# Reading a Minibinder's Interface with Thioredoxin

A cysteine sits in a loop just after two arginines, offering a sulfur-bearing side chain beside positive charge. It marks our site on the target, a thioredoxin from unclassified Bacteroidota.

Target sequence: MKKFYAILLYLLFSGTIFTIQAQDVQQLKDKQEVSTEKVKVYYFHNERRCATCNAVEEVTRSALNEYYPEQLKAGTVTFQSLNIEEDVNEALTKELRISGQTLLIIKDGKKKDLTNDAFMYARSSPEKLMEKIHKTIGTI

Starting minibinder, 78 residues: DEDYYYFYYLLYYFKNGKFEFPNSEDFEEVKKELKKLVKKMSDEQFDEVMEQMQELYEENEDNPEKARIFTYMMAHLA

Backbone model:
């Protein structure tokens, strides 16, 4: 009797498990996201790169690809890795008051600087940095 | 090699008296002088210094004040 319900529930959900699994993953990501408004993620780095600096960029890209793949494709989440020593970036770094290597998230005009968390976790606990980026985008 | 590490620690230690997160005019002068030293480093010396800052951070993860000094230094001197 309960065996029948378990099998029937499983068979009824095999198509919905595929749909639910794809929709549930998307819904879980959407649920953890408070908003899909324009989100700008900047990594400002020096021309001279160290292993941790490279890891910050790589982990940030991984987080955005994991949590916001459709928003990246649509352009509602953007990521730019920018060399602060290049003249082309001077206007932006002055506008944003960037004076050194900075991981910056801007959503709806609100800014969050994650630089210390980024350098702290990028190599030692990259999943913690990914979670921090996701949480910040969801709550900022 | 060791001299660059010792120089960083001495300069920071004298300016702050202990492991504290710098937020003063003295820190800006220290940062300015350390950037001059970093510019003189070869790429190999720079990588070694940054790897040792990472190691110092990891050795001090259970002391947030010390840990933040090393991550701050990596972010601002690299």
């Amino acid at each position: 009797m309960k065996k029948f319900y378990a099998i029937l529930l499983y068979l009824l959900f095999s198509g919905t498990i595929f749909t639910i699994q794809a929709q549930d993953v998307q819904q879980l990501k959407d649920k953890q996201e408070v908003s899909t408004e324009k989100v700008k993620v900047y990594y400002f780095h020096n021309e001279r790169r160290c292993a941790t600096c490279n890891a910050v960029e790589e982990v940030t890209r991984s987080a955005l690809n994991e949590y916001y793949p459709e928003q990246l494709k649509a352009g509602t989440v953007t990521f730019q890795s920018l060399n602060i020593e290049e003249d082309v970036n001077e206007a932006l770094t002055k506008e944003l008051r960037i004076s050194g290597q900075t991981l910056l998230i801007i959503k709806d005009g609100k800014k969050k600087d994650l630089t210390n968390d980024a350098f702290m976790y990028a190599r030692s606990s990259p999943e913690k940095l990914m979670e921090k980026i996701h949480k910040t985008i969801g709550t900022i | 090699d060791e001299d660059y590490y010792y120089f960083y620690y001495l300069l920071y230690y004298f300016k702050n008296g202990k492991f504290e997160f710098p937020n003063s005019e003295d820190f800006e002068e220290v940062k300015k002088e350390l950037k001059k030293l970093v510019k003189k480093m070869s790429d190999e010396q720079f990588d070694e210094v940054m790897e040792q800052m990472q190691e110092l951070y990891e050795e001090n993860e259970d002391n947030p004040e010390k840990a933040r000094i090393f991550t701050y230094m990596m972010a601002h001197l690299a």

All structures here, and all verdicts on binding, are computed rather than measured. Every replacement is in the binder, and the residues it contacts are the target's.

## Round 1

Does threonine 71 to alanine reduce the binder's predicted affinity? No, it raises it, and becomes the running best. Both side chains rest against the target's Phe119 and Met120, but binder Tyr72 now gains a backbone hydrogen bond to Asn116. A smaller, nonpolar residue probably lets this helix settle better.

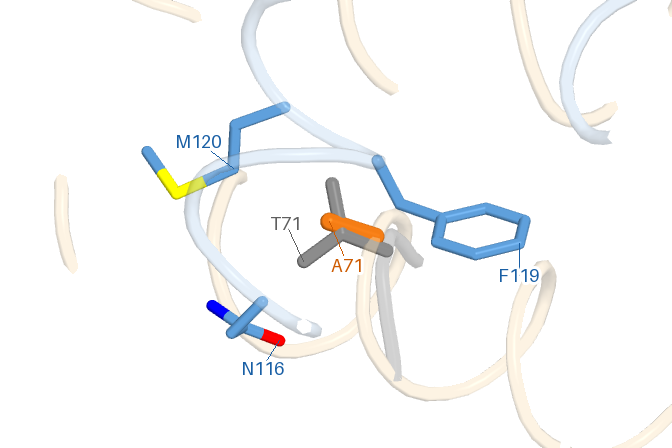
Threonine 71 to alanine near Asn116, Phe119 and Met120, with the old side chain gray, the new one orange and target residues blue. Throughout, dashed lines are the polar contacts of just the one model drawn; the text goes by what most predictions agree on, which may be fewer bonds.

## Round 2

Is glutamine 54 to proline likely to make the binder stickier? No, likely far less sticky, with no reliable pose. The glutamine hydrogen-bonds to Thr52 and leans on Arg123. Proline has no side-chain donor and may also distort the binder's third helix.

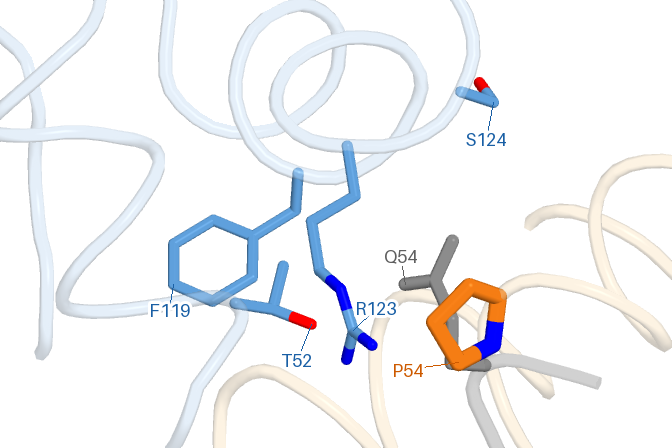
Glutamine 54 to proline, overlaid on the earlier pose near Thr52 and Arg123.

## Round 3

Would methionine 50 to aspartate with tyrosine 57 to leucine change binding? Yes, the model has it binding more weakly. The aspartate keeps Cys50, hydrogen-bonds to Thr52 and forms a salt bridge with Arg123. But leucine loses the tyrosine's bond to the Met120 backbone, and binder Gln54 releases Thr52. New polar contacts need not repay those lost.

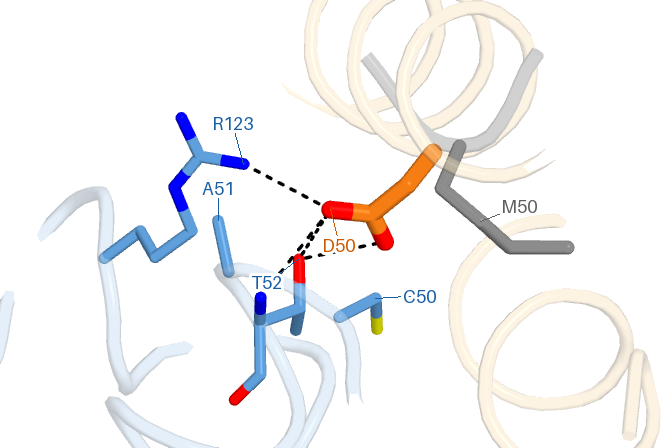
Methionine 50 to aspartate beside Cys50, Thr52 and Arg123.

## Round 4

How would glutamate 51 to valine with alanine 75 to glycine change engagement? Predicted engagement weakens greatly, and placement becomes uncertain. Valine cannot form the salt bridge with Arg123, and glycine lacks the methyl group that meets Phe119. Either loss could be responsible.

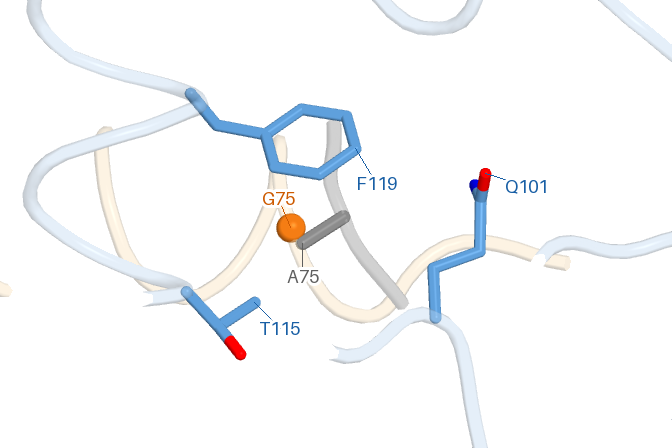
Alanine 75 to glycine near Gln101 and Phe119.

## Round 5

Does phenylalanine 46 to leucine with tyrosine 57 to glutamate reduce predicted affinity? Yes, sharply. Leucine keeps Arg48 but no longer reaches Cys50. Glutamate loses the bond to the Met120 backbone and puts a charge against that greasy side chain, probably a poor match.

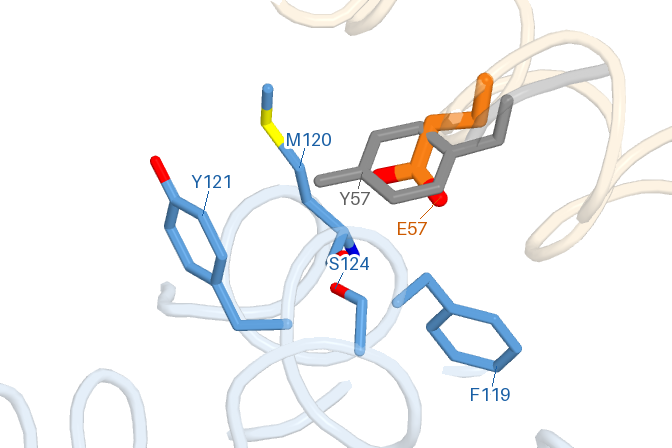
Tyrosine 57 to glutamate near Phe119, Met120 and Ser124.

## Round 6

Are lysine 39 to arginine and tyrosine 72 to arginine likely to make the binder stickier? Yes, likely stickier, and both carry forward. The new arginines only graze Arg48 and Asn116, respectively. The backbone bond to Asn116 passes from position 72 to binder Arg68, which also meets Met120, so the benefit may be indirect.

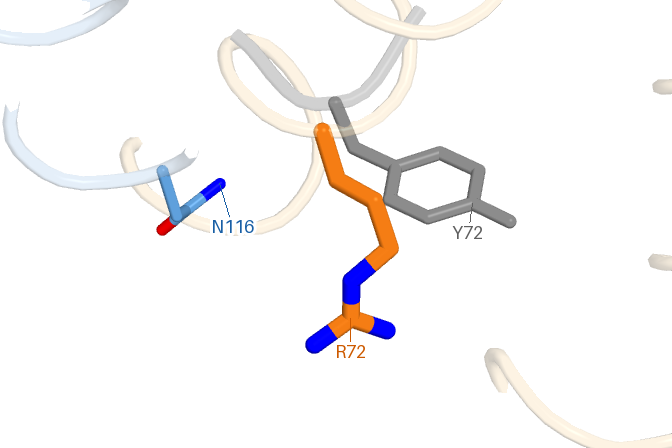
Tyrosine 72 to arginine beside Asn116.

## Round 7

Would methionine 50 to phenylalanine, alanine 71 to valine, arginine 72 to isoleucine and alanine 78 to glycine together alter binding? Yes, it is predicted to be weaker. Phenylalanine keeps Cys50 and valine adds Asn116, but glycine trades Asn46, Gln101 and Phe119 for a backbone bond with Cys50. Binder Arg68 loses Asn116 and Met120, suggesting that the fourth helix sits less well.

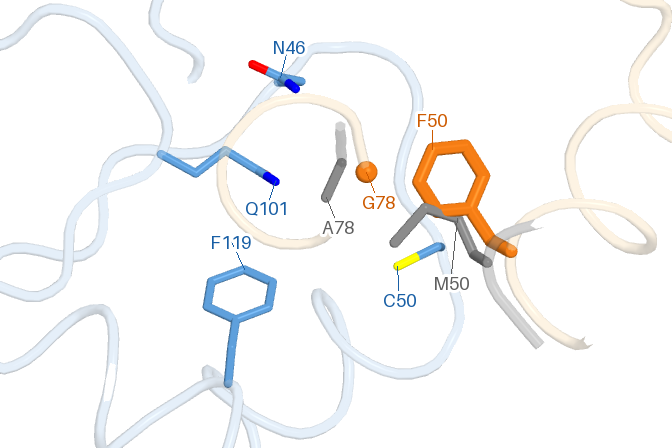
Alanine 78 to glycine and methionine 50 to phenylalanine among Asn46, Cys50, Gln101 and Phe119.

## Round 8

How would alanine 71 to lysine change engagement? Modelled engagement weakens greatly. Lysine keeps Phe119 but loses Met120, and the binder shifts, breaking its Tyr57 bond to the Met120 backbone. A long, charged side chain apparently does not fit where alanine does.

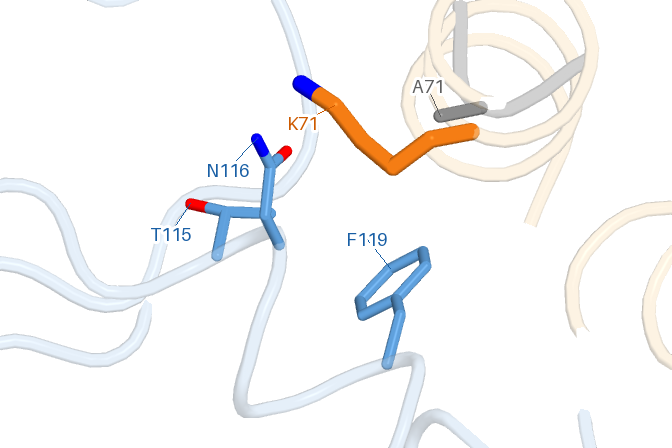
Alanine 71 to lysine near Asn116 and Phe119, with the old binder overlaid on the new pose.

## Round 9

Do phenylalanine 46 to tryptophan, tyrosine 57 to lysine, glutamate 61 to lysine and arginine 68 to lysine reduce predicted affinity? Yes, they do. Tryptophan adds Arg49, and Lys57 keeps Met120 while bonding to Ser124. However, position 61 loses Ser124, position 68 loses Asn116, and binder Gln54 releases Thr52. No single replacement can be blamed.

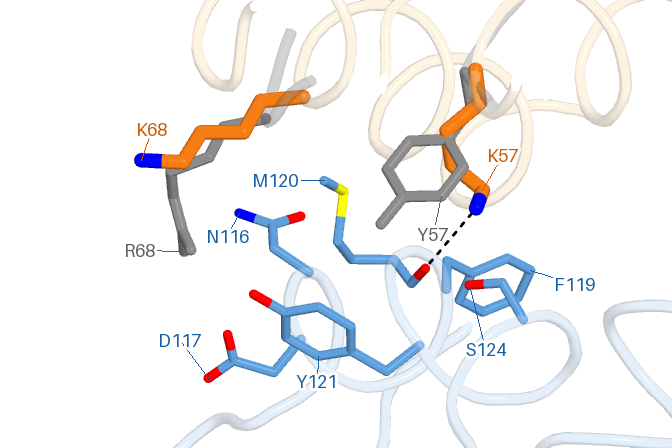
Tyrosine 57 to lysine and arginine 68 to lysine near Asn116, Met120 and Ser124.

## Round 10

Are aspartate 43 to valine, phenylalanine 46 to methionine, glutamate 51 to glutamine and glutamate 61 to lysine likely to make the binder stickier? No, likely much less sticky. Methionine preserves the contacts with Arg48 and Cys50, but the salt bridges to Arg48 and Arg123 vanish, as does the bond to Ser124. Removing acids opposite arginines is a plausible cause.

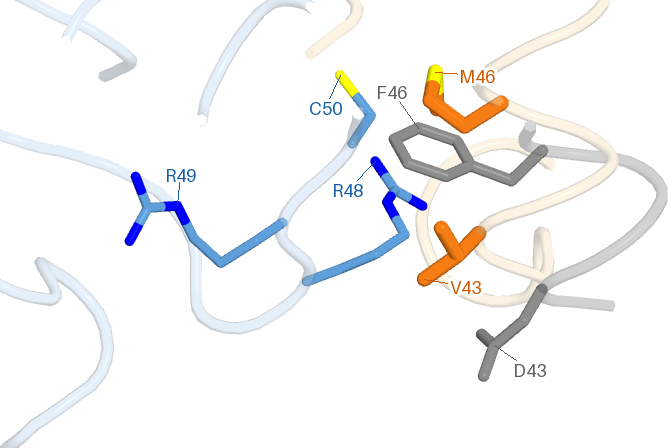
Phenylalanine 46 to methionine and aspartate 43 to valine beside Arg48, Arg49 and Cys50.

## Round 11

Would aspartate 47 to asparagine, arginine 68 to lysine, methionine 74 to histidine and alanine 75 to tyrosine change binding? Yes, it is predicted to be stronger, and all four join the running best. Where alanine meets only Phe119, tyrosine also covers Gln101, Thr115 and Asn116. Histidine adds Thr52, lysine holds Asn116, and position 47 stays peripheral. Binder Tyr57 moves its backbone partner from Met120 to Phe119. Broader coverage may explain the gain, though no replacement is isolated.

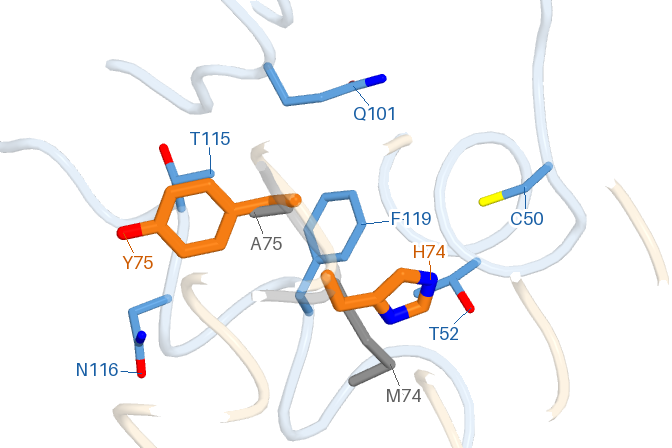
Alanine 75 to tyrosine and methionine 74 to histidine among Thr52, Gln101, Thr115, Asn116 and Phe119.

## Round 12

How would phenylalanine 46 to leucine with glutamine 54 to tyrosine change engagement? It is predicted to weaken greatly, leaving no trustworthy pose. Leucine offers Arg48 and Cys50 less surface, while tyrosine may be too bulky for the glutamine's place by Thr52 and Arg123.

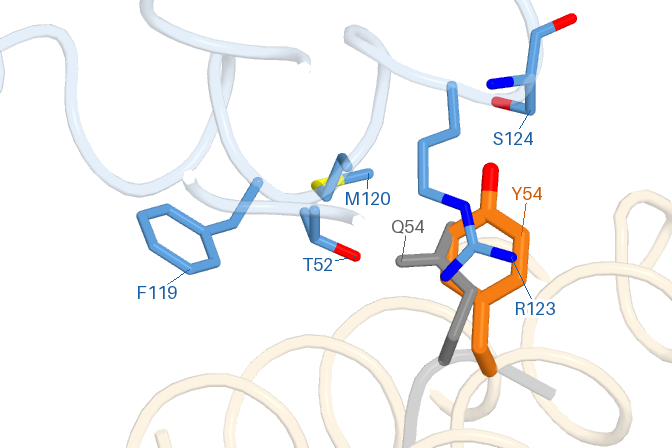
Glutamine 54 to tyrosine near Thr52 and Arg123.

## Round 13

Does alanine 67 to leucine reduce predicted affinity? Yes, by a wide margin. Both residues touch Met120, but the pose shifts: binder Tyr57 loses its bond to Phe119, and binder Ala78 no longer nestles against Gln101 and Phe119. The extra bulk probably acts as a wedge.

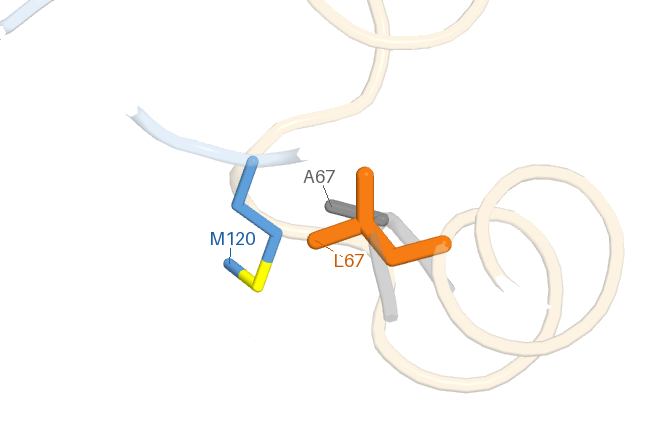
Alanine 67 to leucine against Met120.

## Round 14

Is phenylalanine 46 to tryptophan with glutamine 54 to aspartate likely to make the binder stickier? No, likely far less sticky, and the model cannot place it with confidence. Tryptophan enlarges the ring against Arg48 and Cys50. Aspartate might seem suited to Arg123, but it is shorter than glutamine and may miss Thr52.

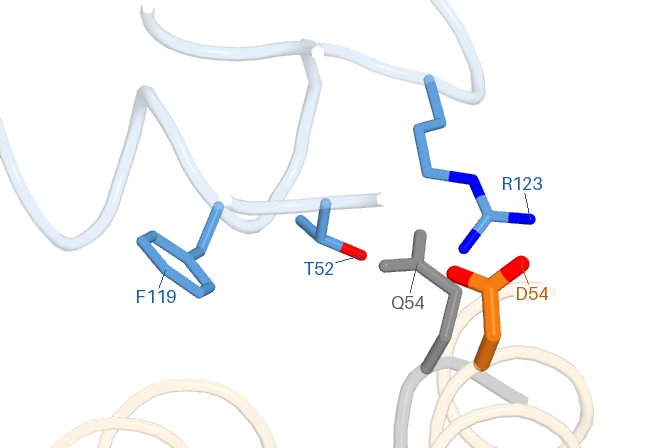
Glutamine 54 to aspartate, overlaid on the earlier pose near Thr52 and Arg123.

## Round 15

Would glutamate 61 to aspartate leave the binder binding any differently? No, essentially no differently in the prediction, so the running best stands. Neither acid makes lasting contact with the target from this loop.

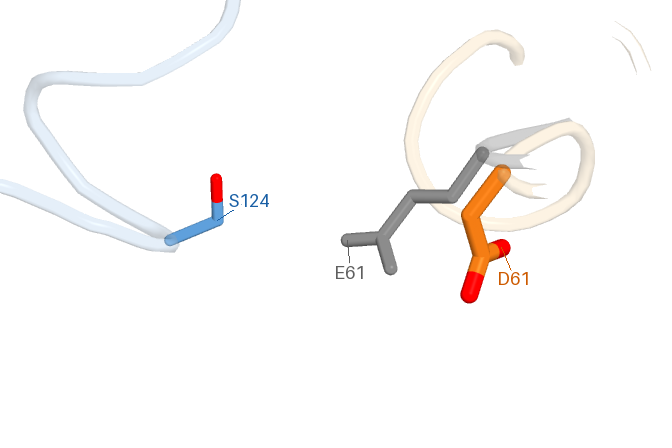
Glutamate 61 to aspartate near Ser124.

## Round 16

How would aspartate 43 to leucine, asparagine 47 to glutamine, tyrosine 57 to histidine and alanine 71 to lysine change engagement? Computed engagement weakens greatly. Glutamine gains a bond to the Arg49 backbone, but leucine forfeits the Arg48 salt bridge and histidine loses Phe119. Lysine still meets Met120, though round 8 suggests it fits poorly.

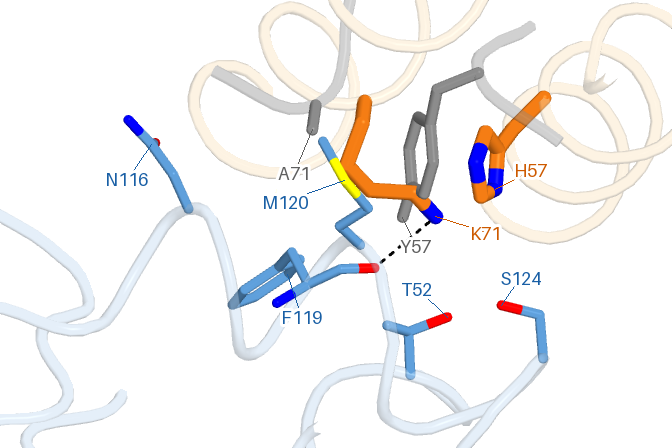
Tyrosine 57 to histidine and alanine 71 to lysine near Asn116, Phe119 and Met120.

## What the target wants

The best design comes from round 11 and includes the replacements of rounds 1 and 6. It is predicted to bind far better than the start, with a confidently modelled interface.

Final sequence: DEDYYYFYYLLYYFKNGKFEFPNSEDFEEVKKELKKLVRKMSDEQFNEVMEQMQELYEENEDNPEKAKIFARMHYHLA

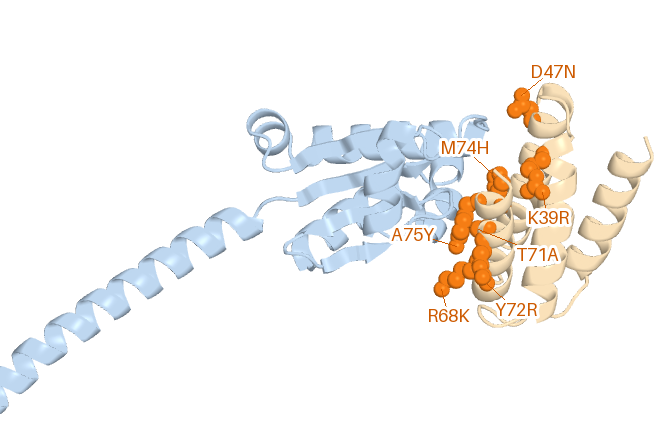
The final complex, with the target pale blue, the binder pale orange and side chains that differ from the start as orange spheres.

The predictions favor acids at binder positions 43 and 51, facing the target's Arg48 and Arg123, and the hydrophobic Phe46 and Met50 against its Cys50. They favor binder Gln54 bonding to Thr52, and rings at 57, 74 and 75 around the target's Phe119. Much of this evidence comes from combined replacements.

Single replacements give the clearest advice: keep alanine at binder positions 67 and 71, close against the target's Met120, and avoid proline at 54, while either acid serves at 61. Above all, the predictions disfavor bulk where the binder's fourth helix lies close to the target, and they appear to disfavor giving up the salt bridges.